Biochemist: The target is proteasome assembly chaperone 4 from Torulaspora.

Target sequence: MSTRTVSHTVSSPVSSPIELIATLPTDPQSRKIPITVILGFKTVEDEEPMSLASYHYAIPYRDTDQVVSTPLLDTNNDWIRDITRQVATIMCKKFHKPCYVGWSNALGQHTTPDQLFVVKNCIEFINDQLNK

Starting nanobody: DVQLVESGGGLVHPGGSLRLSCAASGRLPFDGTMGWFRQAPGKDREFVAAIEFLLDDTYYADSVQGRFTISRDNDKNSVYLQMNSLKPEDTAVYYCAAKRDLSGIPREERYDYWGRGTQVTVSS

Predicted complex (target, then binder):
């Protein structure tokens, strides 16, 4: 198996929990197999259909520390767009792998947490998984 | 714009210790990196240590692993290099350097900001 899929819940005292589903290379040294992460606020699954609100792609630029990124599905929601881009680009910079990051629902009436909190928790979880 | 100010250099006997400090004026983002490079006379500048702010991950050159410790003060936008068991070959000008994002690589051309350096001399 070249990939494995894991899930995690990020709990915040100020927002609904954020669910994270990630697909990772089983070989942490792989440079070709991407990291894929879908994020979203926890919902009652049977009451709300899931839809992708934002999707972002980031790749390392040649042999540099620079990252090239582009939205694959854009959104007018500033918070969703910014968090999706930030997770994708920072994850790509840290792990030197192609990265796909999506946000799986509209905000609705959810209180948005600090962007740094979300980014740090997501990256920390992925880092822990790659070091297993 | 970020300015870096080193302090703590000096003269010390072999086996001694020194603690270097680097204060950053201006704002580095949460995914920034600060580190230390050194240059001995007649040699190329070489990587010593770095800390990435995101998860506080640390990196060390092989020549200093186990003897030097990098740390930072989250409140003061500062990093420190504790240098123990100093050897004559550690004699160099030590430069603080910073990058606005994750570095991960001990390559000096990836760092955007540099201090003026502080002299460390280890002599009998």

Structural biologist: All structures here are computed, and every change in binding reflects how a prediction rates the variant's interface, not a measurement.

Biochemist: Numbering sequentially along each chain, what does F to R at position 30, in the binder's CDR1, do?

Structural biologist: Predicted binding is essentially unchanged. F30 rests against the target's I90 and L116, while R30 keeps only L116. Binder L55 and S103 pick up contacts with target K94 and K93, which may compensate. The starting design remains the parent.

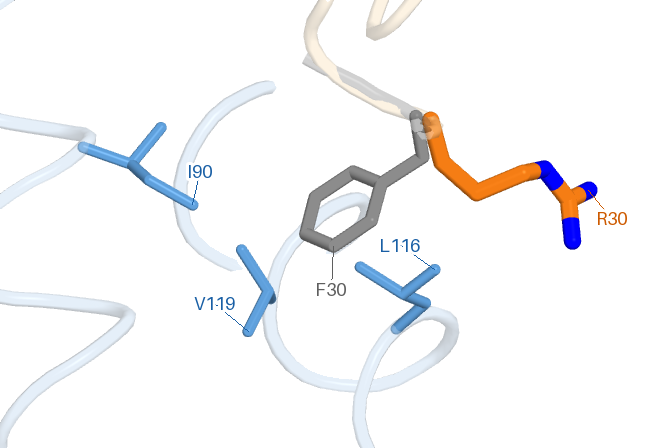
F to R at binder position 30, with the old side chain gray, the new one orange, and target I90, L116 and V119 blue. Only one of the repeated predictions is pictured each time, with dashes for its possible hydrogen bonds; the description keeps to bonds found in a majority of the models.

Biochemist: What about F to G at position 30, D to N at 57 and K to L at 99?

Structural biologist: That is a large predicted loss, with no reliable placement of the binder. It removes the F30 ring and the charge that pairs binder D57 with target K94, but no single substitution can be blamed.

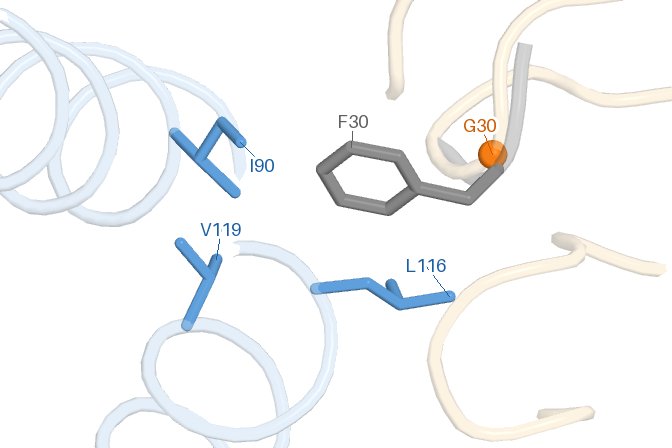
F to G at position 30, overlaid on the parent's pose, by target I90, L116 and V119.

Biochemist: And D to N at position 31, E to N at 52 and Y to F at 59?

Structural biologist: They are predicted to impair binding severely, leaving the pose uncertain. Binder D31 and Y59 only graze the target, whereas E52 in CDR2 forms a salt bridge with its K94. Neutralizing E52 is a plausible cause, though not an isolated one.

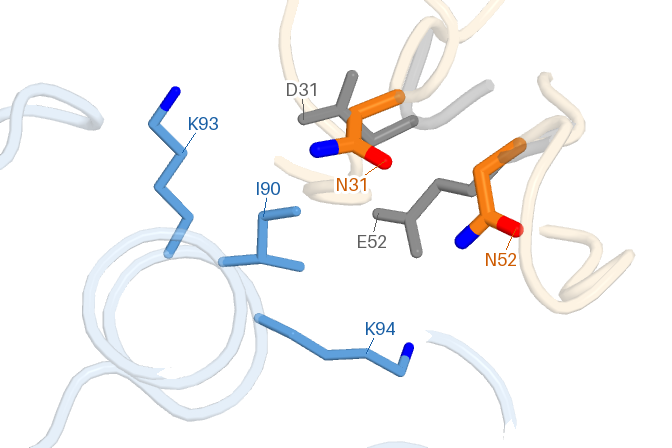
D to N at position 31 and E to N at 52, overlaid on the parent's pose, near target I90, K93 and K94.

Biochemist: How does F to Y at position 30 fare, with L to R at 55 and D to N at 57?

Structural biologist: The predicted loss is large, and no dependable complex emerges. Binder L55 lay against target E124 and N127. Adding a positive charge there while neutralizing D57 may suit the nearby target K94 poorly.

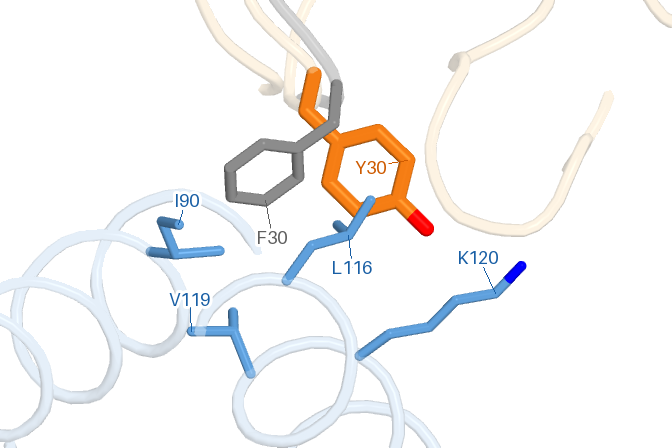
F to Y at position 30, overlaid on the parent's pose, by target I90, L116, V119 and K120.

Biochemist: Next, D to Y at position 31, E to H at 52 and R to H at 107?

Structural biologist: This step is predicted to impair binding heavily. Two acids facing the target's lysines disappear, and binder R107 had only brushed target D63. Without a trustworthy pose, their effects can't be separated.

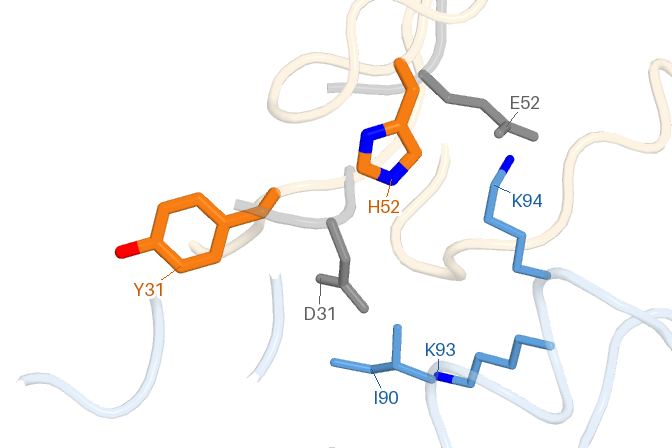
D to Y at position 31 and E to H at 52, overlaid on the parent's pose, near target I90, K93 and K94.

Biochemist: What happens with R to K at position 110, in CDR3?

Structural biologist: It is predicted to improve binding, and this becomes the parent. Both side chains are positive and lie against target D65. The benefit may be indirect, since binder D31 now meets target I90, and L55 meets target K94.

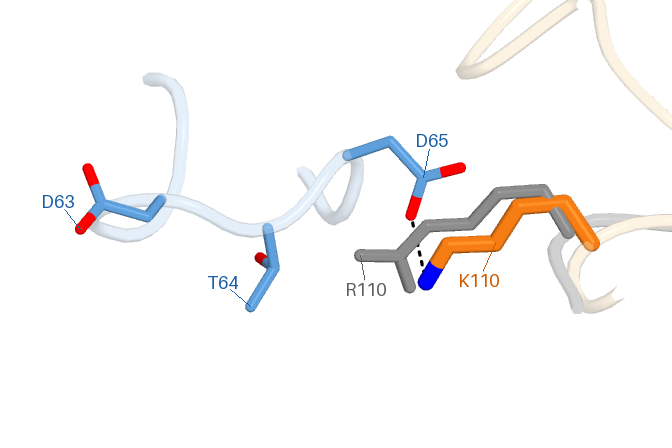
R to K at position 110, beside target D63, T64 and D65.

Biochemist: And F to L at position 30?

Structural biologist: A predicted loss, so the parent stays. In this parent F30 covers target I90, L116 and V119, and the smaller leucine gives up I90. Binder D31 gains a salt bridge to target K93, but D101 loses its own.

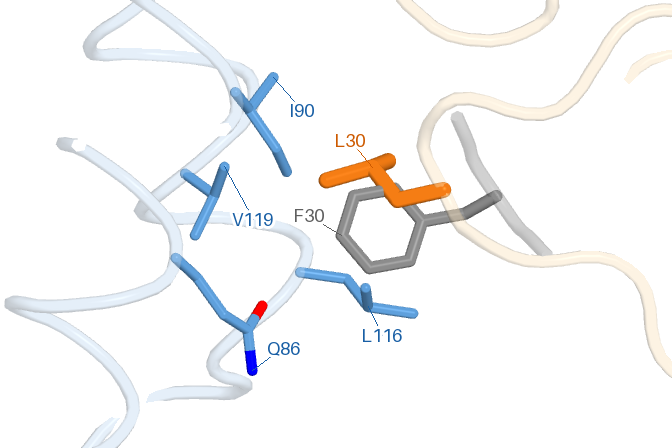
F to L at position 30, near target Q86, I90, L116 and V119.

Biochemist: Suppose F to L at position 30 comes with L to Y at 54 and S to G at 103?

Structural biologist: Together they give a predicted gain and become the parent. The binder shifts. L30 nestles against target Q86, Q115, L116 and V119, with a backbone hydrogen bond to Q86. In CDR2, where L54 touched target K120 and I123, Y54 spans I90, L116, V119 and K120, a largely nonpolar surface suited to a broad ring. G103 makes no lasting contact.

Binder D31 now forms a salt bridge with target R85 and a hydrogen bond with T89, while E52 lets go of K94 and L55 leaves E124 and N127. Since L30 alone was a predicted loss, its value seems to depend on its companions.

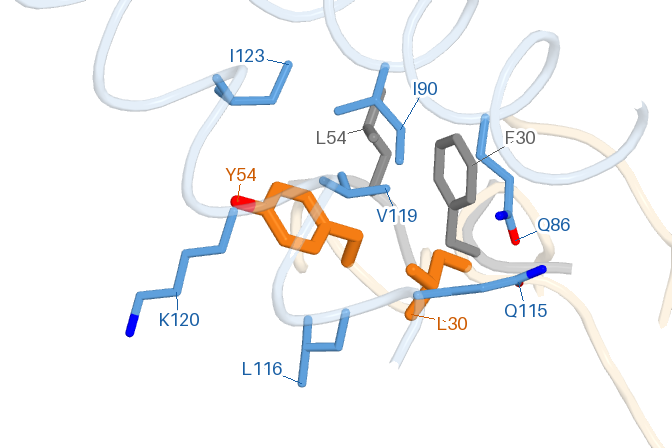
F to L at position 30 and L to Y at 54, with the old binder overlaid on the new pose, among target Q86, I90, L116, V119 and K120.

Biochemist: What does D to E at position 31 do?

Structural biologist: It is predicted to impair binding. Glutamate keeps the salt bridge to target R85 but loses the T89 hydrogen bond and the I90 contact. Charge alone seems insufficient, and the shorter acid apparently fits better.

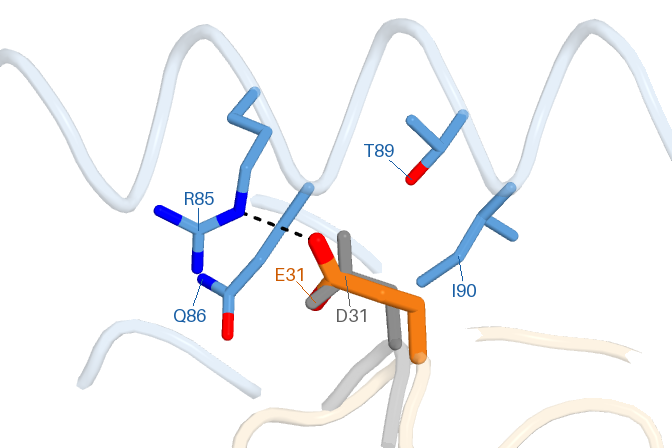
D to E at position 31, by target R85, Q86, T89 and I90.

Biochemist: And D to L at position 31?

Structural biologist: Here the predicted loss is large. Leucine can make neither of aspartate's polar bonds and only skims target Q86. The binder moves, drawing Y54 off target L116 and V119 and bringing its own R100 near the like-charged target R81.

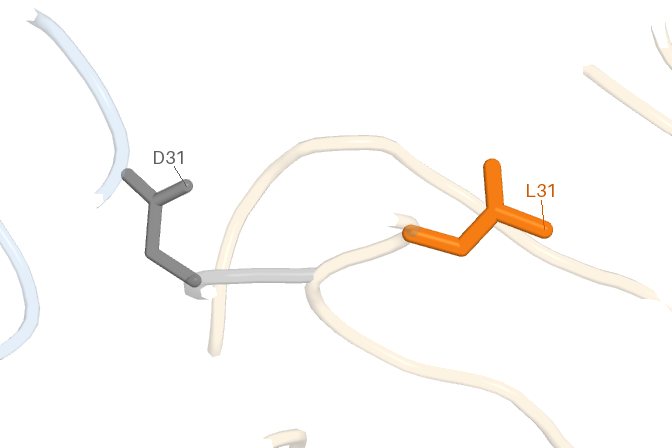
D to L at position 31, with the old binder overlaid on the new pose and no target residue near enough to draw.

Biochemist: How about D to T at position 31, D to Q at 57 and L to I at 102?

Structural biologist: The combination is predicted to impair binding. T31 touches target Q86, T89 and I90 but cannot pair with R85. Q57 trades a salt bridge with target K93 for a hydrogen bond to D65. I102, in CDR3, keeps target T89 and K93 and adds V67. The lost charge pairs are the likeliest cost.

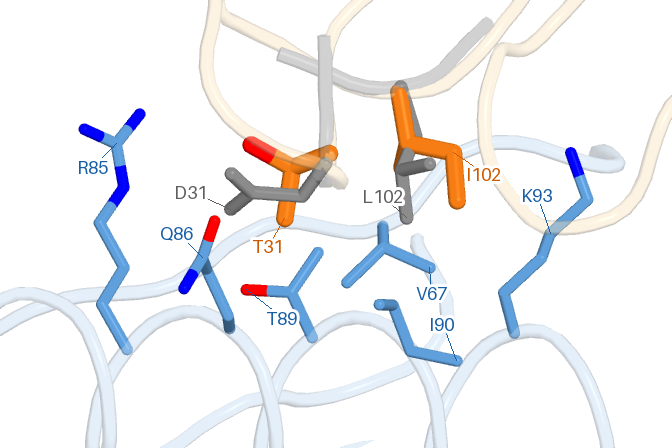
D to T at position 31 and L to I at 102, near target V67, R85, T89 and K93.

Biochemist: What about P to K at position 29?

Structural biologist: Predicted binding hardly moves, so it isn't kept. Proline just brushes target R85 and Q86, while lysine forms a salt bridge with target D82. An ion pair at the rim may add little, because water competes for both charges.

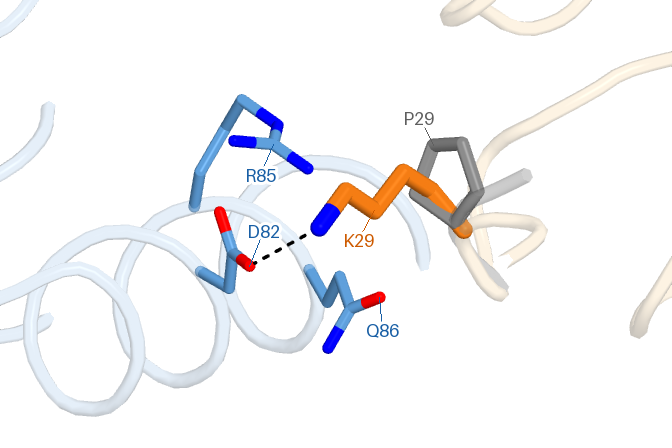
P to K at position 29, near target D82, R85 and Q86.

Biochemist: And L back to F at position 30?

Structural biologist: That brings a predicted loss. The ring reaches target I90, but the backbone hydrogen bond to Q86 goes. Binder D31 loses its hold on target T89 and I90, and Y54 loses L116. In this pose, phenylalanine seems to crowd its neighbors.

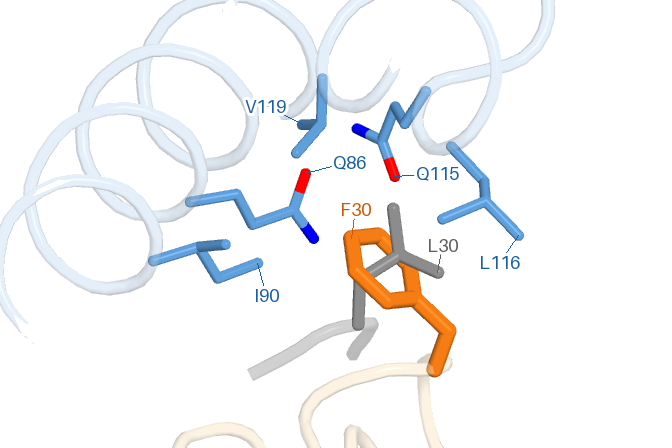
L to F at position 30, among target Q86, I90, Q115, L116 and V119.

Biochemist: What follows from L to K at position 30, D to M at 31 and I to F at 105?

Structural biologist: A large predicted loss, with no credible pose. Binder I105 was marginal, near target Q66, so I suspect the CDR1 substitutions, which put a charge at a nonpolar patch and remove the acid facing target R85.

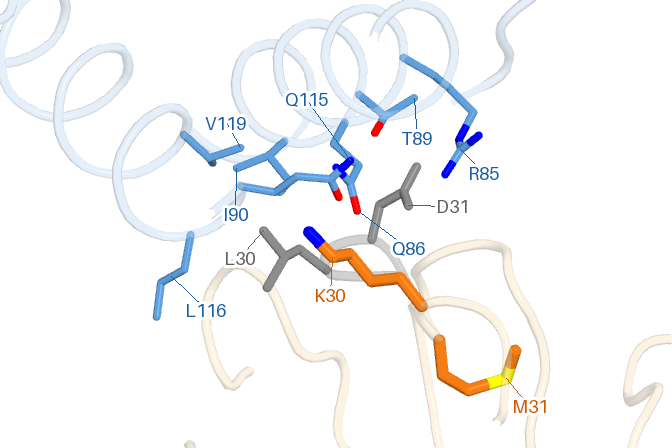
L to K at position 30 and D to M at 31, overlaid on the parent's pose, near target R85, Q86, T89 and L116.

Biochemist: And Y back to L at position 54?

Structural biologist: On its own it is predicted to impair binding sharply. The binder adopts a different pose, with L54 against target I90, K94 and I123 and away from L116, V119 and K120. That suggests the tyrosine holds the parent's arrangement in place.

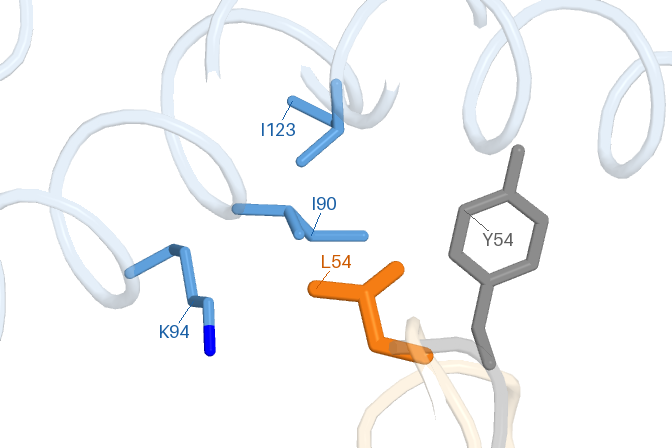
Y to L at position 54, with the old binder overlaid on the new pose, near target I90, K94 and I123.

Biochemist: What does L to H at position 30 give?

Structural biologist: It gives a large predicted loss. Histidine keeps the backbone bond to target Q86 and most contacts, losing V119. A polar ring may fit poorly here, but the contacts don't fully explain the size of the drop.

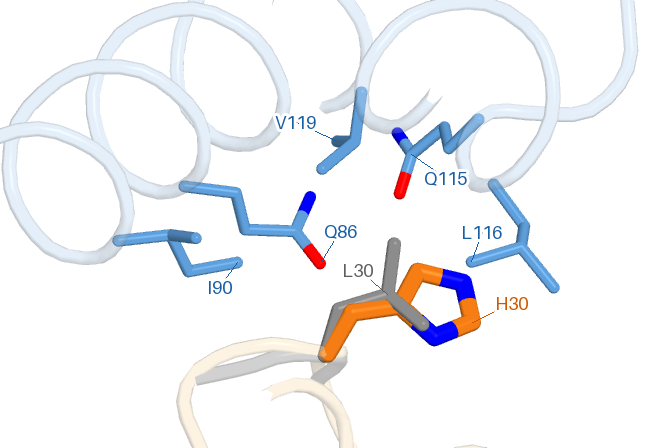
L to H at position 30, by target Q86, Q115, L116 and V119.

Biochemist: And F to L at position 53, in CDR2?

Structural biologist: That is predicted to improve binding, and it is kept. Neither residue touches the target consistently, although binder L102 gains a contact with target V67. The effect may be indirect, and the contacts leave it largely unexplained.

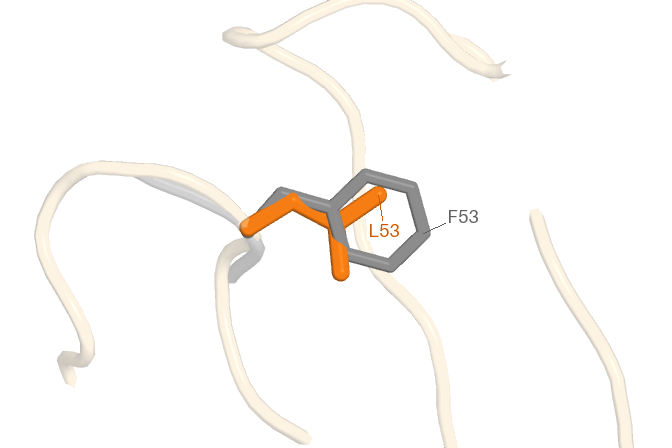
F to L at position 53, with no target residue near enough to draw.

Biochemist: Which design comes out best?

Structural biologist: That one, with a confidently modelled interface and a large predicted gain over the start. It carries L30, L53, Y54, G103 and K110.

Final sequence: DVQLVESGGGLVHPGGSLRLSCAASGRLPLDGTMGWFRQAPGKDREFVAAIELYLDDTYYADSVQGRFTISRDNDKNSVYLQMNSLKPEDTAVYYCAAKRDLGGIPREEKYDYWGRGTQVTVSS

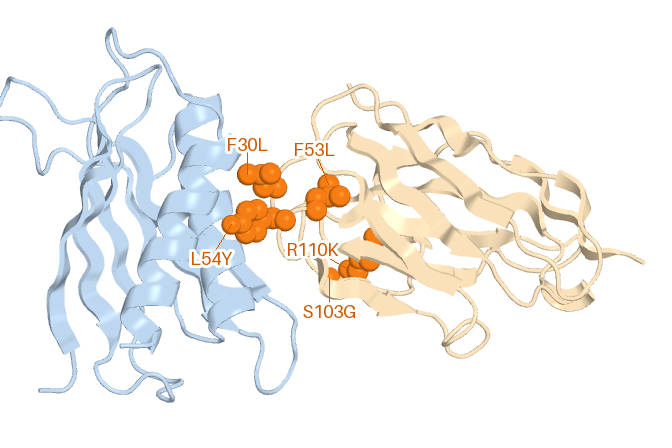
The final complex, with the target pale blue, the binder pale orange and side chains that differ from the start as orange spheres.

Biochemist: So what does this target want from a binder?

Structural biologist: The predictions favor covering the helical patch at target I90, L116 and V119 with a compact leucine at binder position 30 and a broad tyrosine at 54. They favor aspartate at 31, short and charged, to engage target R85 and T89.

Target K93 is met by binder acids E52 and D57, a hydrogen bond from Y59, and nonpolar L55 and L102, though these were never varied singly. Leucine at 53 and lysine at 110 are also preferred, perhaps indirectly.

In this pose, the predictions argue against phenylalanine or histidine at 30, a longer or uncharged side chain at 31, and shrinking 54 to leucine. Every step that neutralized 52 or 57 was also a predicted loss, so those acids are best kept.